# Substitutions in an antibody Fv against dynactin subunit 1

The target is dynactin subunit 1: MSLQLGSRVEVTGKNVLGTVAYLGNTSFAVGKWVGIILDEPKGKNNGLVNGKQYFECDENCGLFVKQNQLTLIDESGNRIDLSSLETSTPASKLVTPKAGSRLSR

The starting Fv, numbered sequentially along its heavy (H:) and light (L:) chains: VH: QVQLVQSGSELKKPGASVKVSCKASGYTSTSYWMHWVRQAPGQGLEWMGWITFGSGELTYADDFKGRFVFSLDTSVSTAYLQISSLKAEDTAVYYCARFISPKFKKGYWGQGTLVTVSS VL: DIVMTQSPLSLPVTPGEPASISCKSSQSLDEEDDPSQYLAWYLQKPGQSPQLLIYWISYRASGVPDRFSGSGSGTDFTLKISRVEAEDVGVYYCKQHNDGVAFGQGTKLEIK

Predicted complex (target, then binder):
Amino acid sequence: MSLQLGSRVEVTGKNVLGTVAYLGNTSFAVGKWVGIILDEPKGKNNGLVNGKQYFECDENCGLFVKQNQLTLIDESGNRIDLSSLETSTPASKLVTPKAGSRLSR
Amino acid sequence: QVQLVQSGSELKKPGASVKVSCKASGYTSTSYWMHWVRQAPGQGLEWMGWITFGSGELTYADDFKGRFVFSLDTSVSTAYLQISSLKAEDTAVYYCARFISPKFKKGYWGQGTLVTVSS
Amino acid sequence: DIVMTQSPLSLPVTPGEPASISCKSSQSLDEEDDPSQYLAWYLQKPGQSPQLLIYWISYRASGVPDRFSGSGSGTDFTLKISRVEAEDVGVYYCKQHNDGVAFGQGTKLEIK
């Protein structure tokens, strides 16, 4: 079971549900990130970070986390703890800074 | 209930200016994204750019860098599109939109504002 | 810039029959560093504003009947209507939001 756009998740330590709106590298930090639109304004952004649009949401509803900080809620309502999947694929950990040739949502 | 309500139609002469308003209601947040989209008579949809109420950051699509200006009045949750030096080819319906709210599984579009530029 | 190309541009359909609309992007929306694909479909009924049908390839917007479905990946995307009804008449647009925003040219669906 893996994350995709639209996955429903719970963020560890925030007691809040959200929806995955971004999966990939970012320009602000190393590694793969998961961008979440939270159901409540318990996040840190609106999807625009340092001039790059990763997704769109209301202010303080956006949050970037690592996959292992999430619990996946599947279509049947089952909870799948992703903290045990720290790196589900042994891909390169180096983040190549990718200058914004695109604006994402 | 979220709504985007735009100002009424405008009839202008070439060389004039117009300012289209788009008022958002039904939000508890004062910070959100707003897109502008143009549709010339009988034509398809054309993205013009976006502005965000949070920081006031904006971008224009390449074809709309110049005579087209986005602005905001956050105290009344209203976005504006101003077009200066109007030309006949600016005749179109102008929409404001919030494309996607995944929480509500909805997009929101204003009703459109027809701007007619005719001598 | 990513150009979205729809086909067909005109789609006459007998009521009750299926319909399929293709949308092709000039660049892949599935990139190694940014694999998220922000592909949406809209319907503009005569005299109305566009309305969201499908977002993020395959998610139906609220109130959209399940006879509408979206699929695809990379450069090739499809909107399907399993059984066309009279209320489905209008112009269908795909839209990408991976790099700026671009709409397809539109597909006019008509009852024949």

Every structure and outcome here is a computed prediction, and none comes from a binding measurement.

## H:W33→R and L:N98→Y

Is the variant with H:W33→R and L:N98→Y a gain or a loss for binding?

Prediction: Seemingly a large loss.

H:W33, in CDR-H1, lies against the target's N46, L48, Q53 and E56 and hydrogen-bonds to the N46 backbone. L:N98, in CDR-L3, has no lasting contact. The variant cannot be placed reliably on the target. Losing the broad indole ring is a plausible cause, though the pair leaves that open. The starting Fv remains the working design.

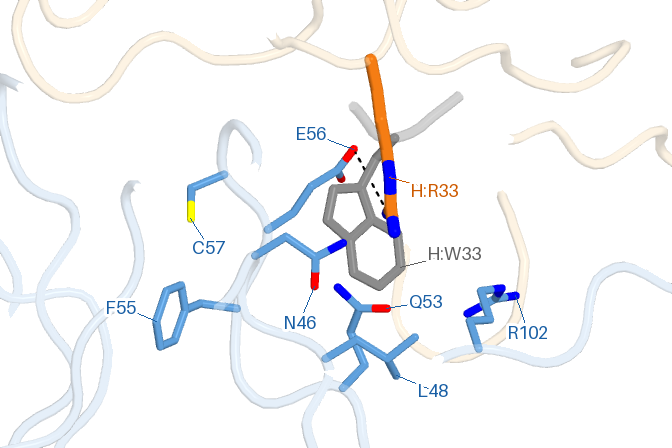
H:W33→R near the target's N46, L48, Q53 and E56, with the old side chain gray, the new one orange and target residues blue. Each close-up shows one of several predicted models, with close polar atoms joined by dashes; a bond that most other predictions lack is treated as absent in the text.

## L:D33→Q and L:Y38→I

Do L:D33→Q and L:Y38→I improve binding to the target?

Prediction: No, they make binding worse.

In CDR-L1, L:D33 hydrogen-bonds to the target's N25, whereas glutamine bonds to Y22. L:Y38 rests on the target's L5 and bonds to the backbones of A21 and Y54; isoleucine, shorter and without a hydroxyl, keeps none of this. The Fv shifts, and L:S36 loses its bond to the target's L23 backbone. Either substitution could be responsible.

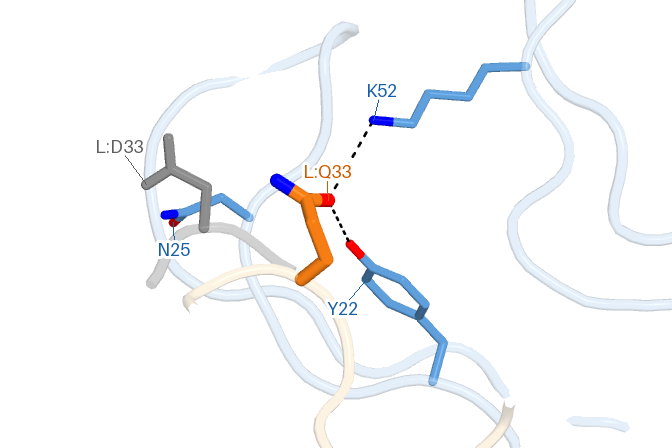
L:D33→Q near the target's Y22 and N25, with the old binder laid onto the new pose.

## H:H35→Y

Does H:H35→Y strengthen or weaken the complex?

Prediction: It weakens it greatly.

H:H35, in CDR-H1, touches and hydrogen-bonds to the target's E56. With tyrosine, no dependable binding arrangement emerges. Tyrosine can also donate a hydrogen bond, but its greater length probably misplaces the donor and crowds the site.

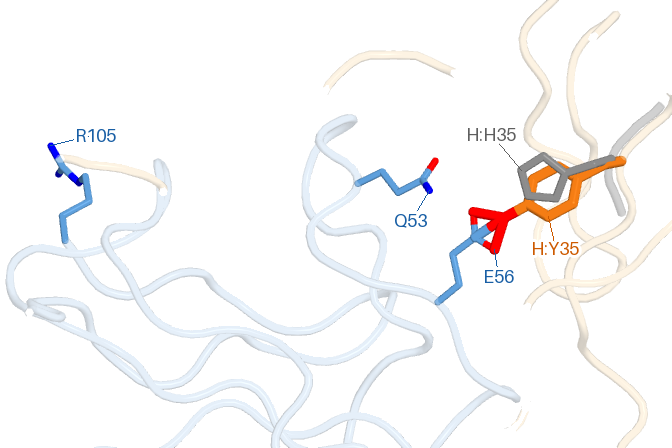
H:H35→Y near the target's Q53 and E56.

## L:E32→D

Would you expect L:E32→D to help the Fv engage the target?

Prediction: No, engagement seems essentially unaffected.

The backbone of L:E32, in CDR-L1, hydrogen-bonds to the target's K32. Aspartate keeps the charge but loses that contact, and its neighbours give up a backbone bond to the target's N25 and contact with Y22. These contacts appear to be dispensable here. The working design stays as it is.

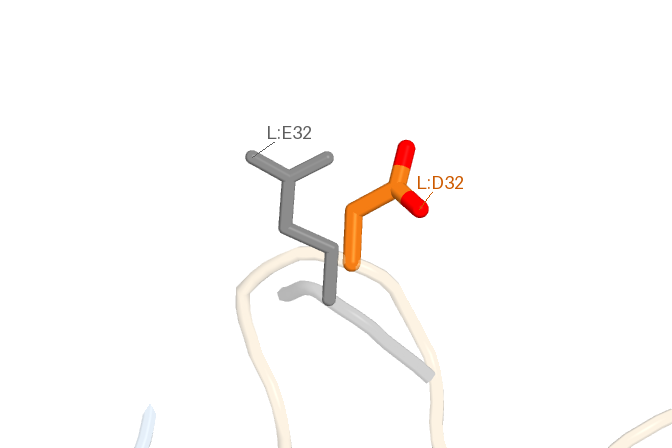
L:E32→D, with no target residue close enough to be drawn.

## H:I100→Y and L:N98→E

What is the expected outcome of H:I100→Y with L:N98→E, relative to the working design?

Prediction: Binding is likely much impaired.

Neither H:I100, in CDR-H3, nor L:N98 holds a persistent target contact, before or after. Yet the Fv moves, gaining contacts with the target's Q53 while losing hydrogen bonds to D39, K32 and N25. The harm may be indirect, through altered loop shape, and cannot be assigned to one substitution.

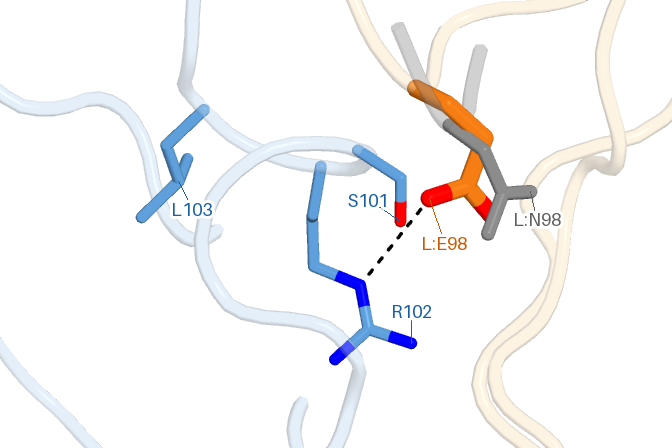
L:N98→E near the target's S101, R102 and L103.

## H:K103→R and L:P35→E

Is the variant with H:K103→R and L:P35→E a stronger or weaker binder than the working design?

Prediction: Stronger.

H:K103, in CDR-H3, touches the target's D39 and hydrogen-bonds to its backbone. Arginine keeps both contacts and adds a salt bridge, its guanidinium group being well suited to a carboxylate. In CDR-L1, L:P35 leans on the target's L23, while glutamate forms a backbone-to-backbone bond with it, plausibly using the amide hydrogen that proline lacks.

L:E32 loses its bond to the target's K32. Either substitution may drive the predicted gain, and both enter the working design.

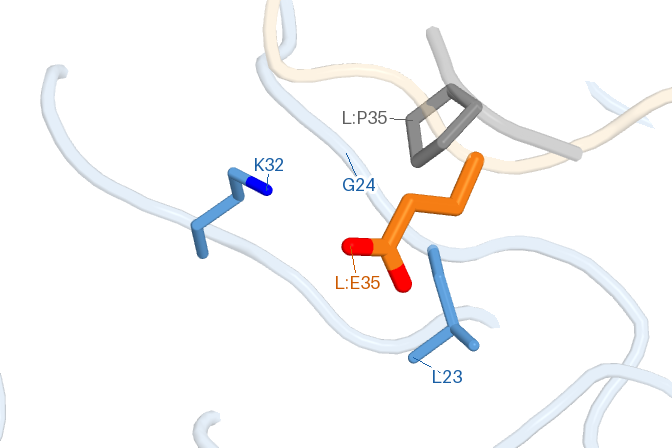
L:P35→E near the target's L23, G24 and K32.

## L:Y38→M and L:Y55→H

In your view, are L:Y38→M and L:Y55→H a gain or a loss for binding?

Prediction: Seemingly a loss.

Methionine touches the target's F55 but gives up the contacts of L:Y38, including L5 and the hydrogen bonds to the A21 and Y54 backbones. Framework position L:55 has no regular target contact with either side chain. The Fv settles differently. Both variants lacking L:Y38 fare worse, suggesting that its ring and hydroxyl matter, although each carries a second substitution.

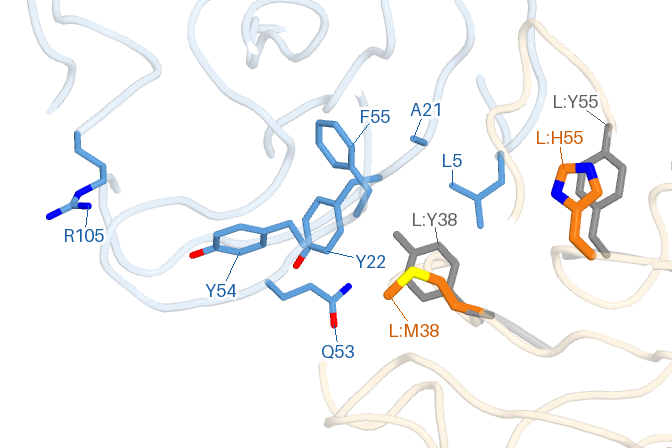
L:Y38→M and L:Y55→H near the target's L5, A21, Y54 and F55.

## H:W33→R

Does H:W33→R alone improve binding?

Prediction: No, it makes binding far worse.

In the working design, the tryptophan covers the target's N46, L48, Q53 and E56 and bonds to the N46 and C57 backbones. Arginine leaves the Fv without a credible placement, so this substitution is damaging by itself. A positive charge might seem attractive near the target's E56, but apparently cannot replace a rigid, flat ring.

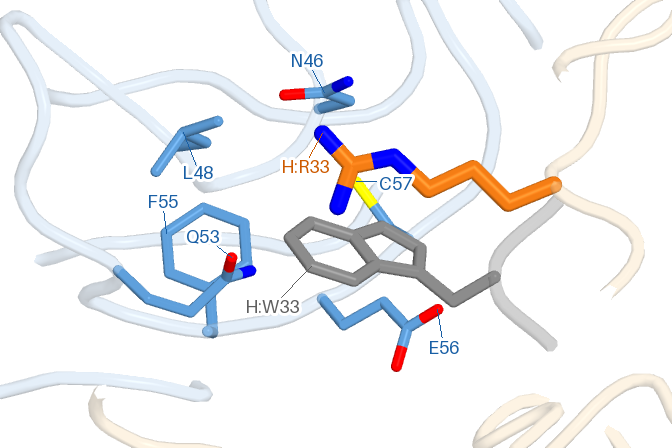
H:W33→R near the target's N46, L48, Q53, E56 and C57.

## L:E31→Y and L:S36→V

Do L:E31→Y and L:S36→V strengthen or weaken the complex?

Prediction: They weaken it.

Both sit in CDR-L1, where L:31 makes no sustained target contact in either form. L:S36 touches the target's L5 and hydrogen-bonds to the L23 backbone. Valine touches L5, Y22 and L23 but cannot supply a hydroxyl. Elsewhere, contacts with the target's C57 and T19 disappear. Extra nonpolar contact may be a poor trade for that bond, though L:E31→Y could also contribute.

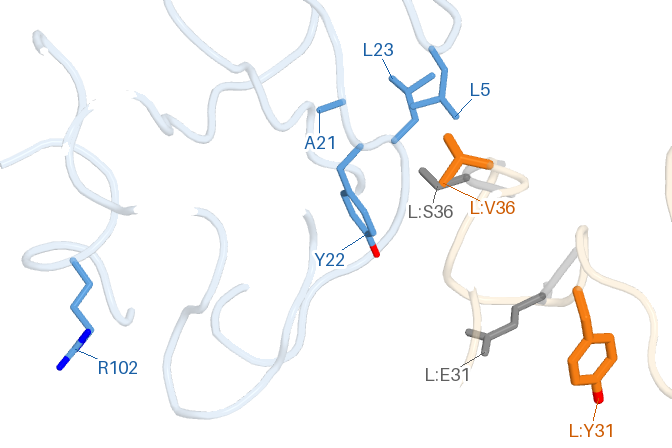
L:S36→V and L:E31→Y near the target's L5, Y22 and L23.

## H:W33→I and L:E31→D

Should H:W33→I with L:E31→D help the Fv engage the target?

Prediction: No, it should hinder engagement severely.

No reliable complex emerges. L:E31 has no firm contact to lose, and aspartate preserves its charge, so suspicion falls on H:33. Isoleucine is hydrophobic, but lacks both the area to span the target's N46, L48, Q53 and E56 and the indole's hydrogen-bond donor.

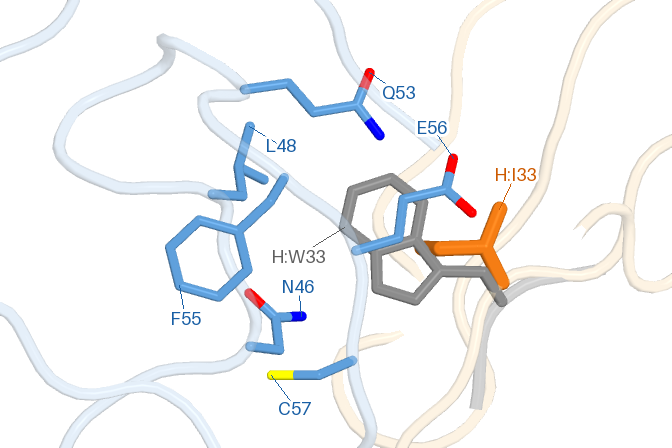
H:W33→I near the target's N46, L48, Q53 and E56, with the variant laid onto the earlier design's pose.

## L:W56→A

How is L:W56→A expected to bind relative to the working design?

Prediction: Likely far less well.

L:W56, in CDR-L2, spreads across the target's L5, G6, T19 and A21. With alanine, the Fv finds no convincing position. This patch of mostly small or nonpolar residues probably needs a large ring to cover it, which a methyl group cannot do.

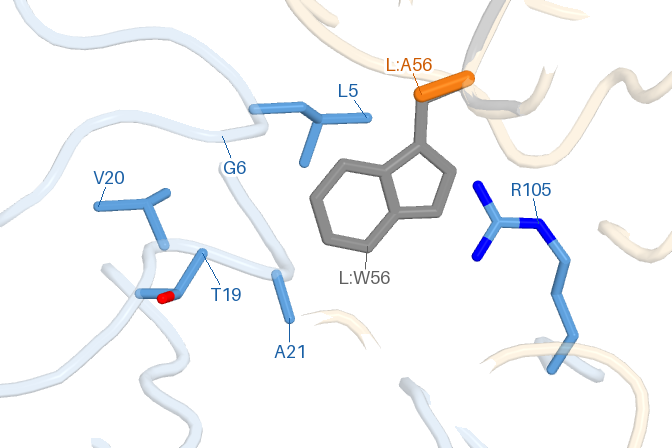
L:W56→A near the target's L5, G6, T19 and A21, with the variant laid onto the earlier design's pose.

## L:N98→R

Is the L:N98→R variant a stronger or weaker binder than the working design?

Prediction: Weaker.

L:N98 only grazes the target's R102 and L103, and arginine establishes no contact. The Fv shifts, bringing H:R103 near the like-charged R8 of the target and breaking bonds to the D39 and L23 backbones. A new salt bridge from L:E31 to the target's K52 apparently does not compensate. Local contacts do not explain the shift.

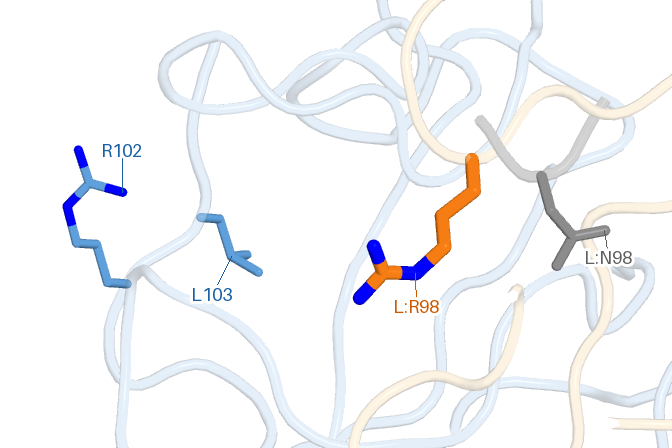
L:N98→R near the target's R102 and L103.

## H:I100→F

Would you call H:I100→F a gain or a loss for binding?

Prediction: Seemingly a loss.

Neither side chain engages the target steadily, but nearby H:R103 loses its packing and salt bridge with the target's D39. An aromatic ring at H:100 may distort CDR-H3, which would also fit the earlier variant with tyrosine here.

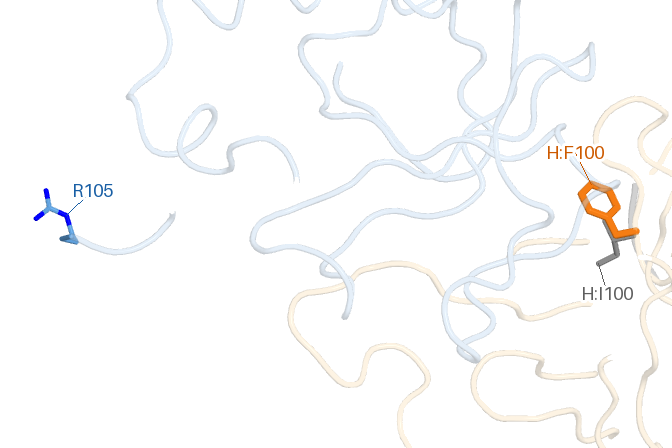
H:I100→F near the target's R105.

## H:S31→A and L:Y55→M

Do H:S31→A and L:Y55→M improve binding?

Prediction: No, they make it much worse.

H:S31, in CDR-H1, sits against the target's E59, the two backbones hydrogen-bonded. Alanine merely brushes the target's D58. L:55 again has no steady contact, yet L:Y59 lets go of the target's L5, and the H:R103 salt bridge disappears. L:Y55 may support the neighbouring CDR-L2, but the two effects cannot be separated.

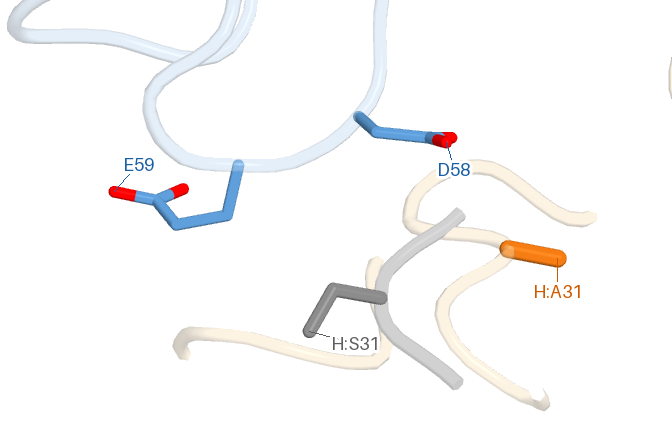
H:S31→A near the target's D58 and E59.

## L:S36→K

Does L:S36→K strengthen or weaken the complex?

Prediction: It weakens it.

Lysine exchanges the serine's contacts with the target's L5 and L23 for packing against Y22 and a bond to the Q53 backbone. The Fv is displaced, losing the salt bridge to the target's D39 and contact with N46. Together with the valine variant, this suggests that a small hydroxyl-bearing side chain fits best.

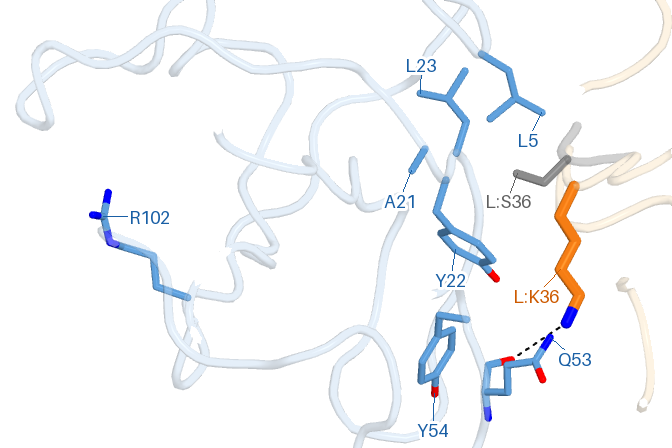
L:S36→K near the target's L5, Y22, L23 and Q53.

## H:S29→L and L:D34→S

Would you expect H:S29→L with L:D34→S to help engagement?

Prediction: No, engagement seems about the same.

In CDR-H1, leucine touches the target's D58 just as H:S29 does. In CDR-L1, L:D34 only skims the target's Y22, L23 and R102, whereas serine settles against Y22. The Fv repositions with no net predicted benefit, and the pair is not carried forward.

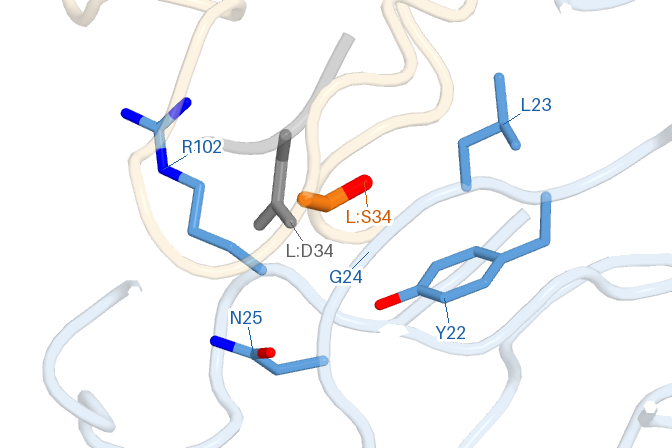
L:D34→S near the target's Y22, L23 and R102.

## L:D34→S

What is the expected binding outcome of L:D34→S alone, relative to the working design?

Prediction: Likely improved.

Serine again turns a glancing contact into packing against the target's Y22, and neighbouring L:E35 now also rests on L23. A small, uncharged side chain may let the loop lie closer to this strand. The comparison suggests that H:S29→L offsets the benefit in the paired variant. L:D34→S joins the working design.

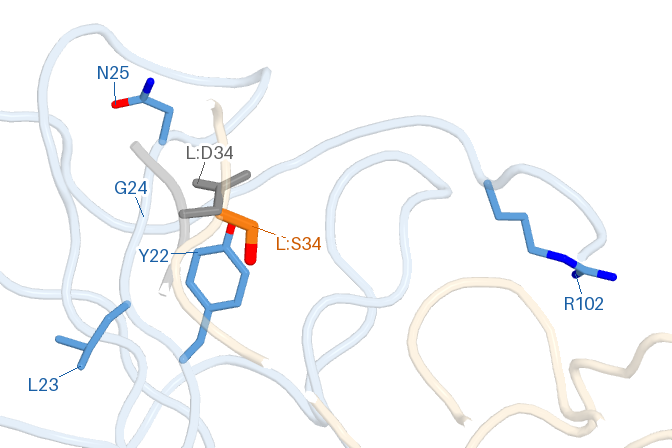
L:D34→S near the target's Y22, L23 and N25.

## What the predictions favor against this target

The best design carries H:K103→R, L:P35→E and L:D34→S, and is predicted to bind far better than the starting Fv: VH: QVQLVQSGSELKKPGASVKVSCKASGYTSTSYWMHWVRQAPGQGLEWMGWITFGSGELTYADDFKGRFVFSLDTSVSTAYLQISSLKAEDTAVYYCARFISPRFKKGYWGQGTLVTVSS VL: DIVMTQSPLSLPVTPGEPASISCKSSQSLDEEDSESQYLAWYLQKPGQSPQLLIYWISYRASGVPDRFSGSGSGTDFTLKISRVEAEDVGVYYCKQHNDGVAFGQGTKLEIK

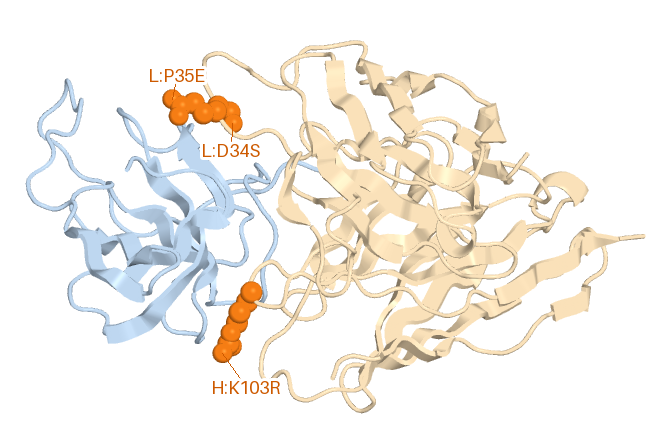
The whole final complex, with the target pale blue, the binder pale orange and side chains that differ from the start as orange spheres.

The predictions favor two tryptophan anchors: H:W33 across the target's N46, L48, Q53 and E56, and L:W56 over L5, G6, T19 and A21. The target's acidic residues suit well-placed donors and positive charges, with H:H35 at E56, H:R98 at D58 and H:R103 at D39.

Along the target's A21 to L23 strand, the favored CDR-L1 has small serines at L:34 and L:36 and a tyrosine at L:38 that reaches backbone groups. L:E35 bonds to the target's L23 backbone and, in the final complex, forms a salt bridge with K32.

The predictions argue against replacing either tryptophan, lengthening H:H35 or L:S36, and placing aromatic rings at H:100. They also favor leaving L:N98 and L:Y55 alone: both have little direct contact, yet every variant that changes them is predicted to bind worse.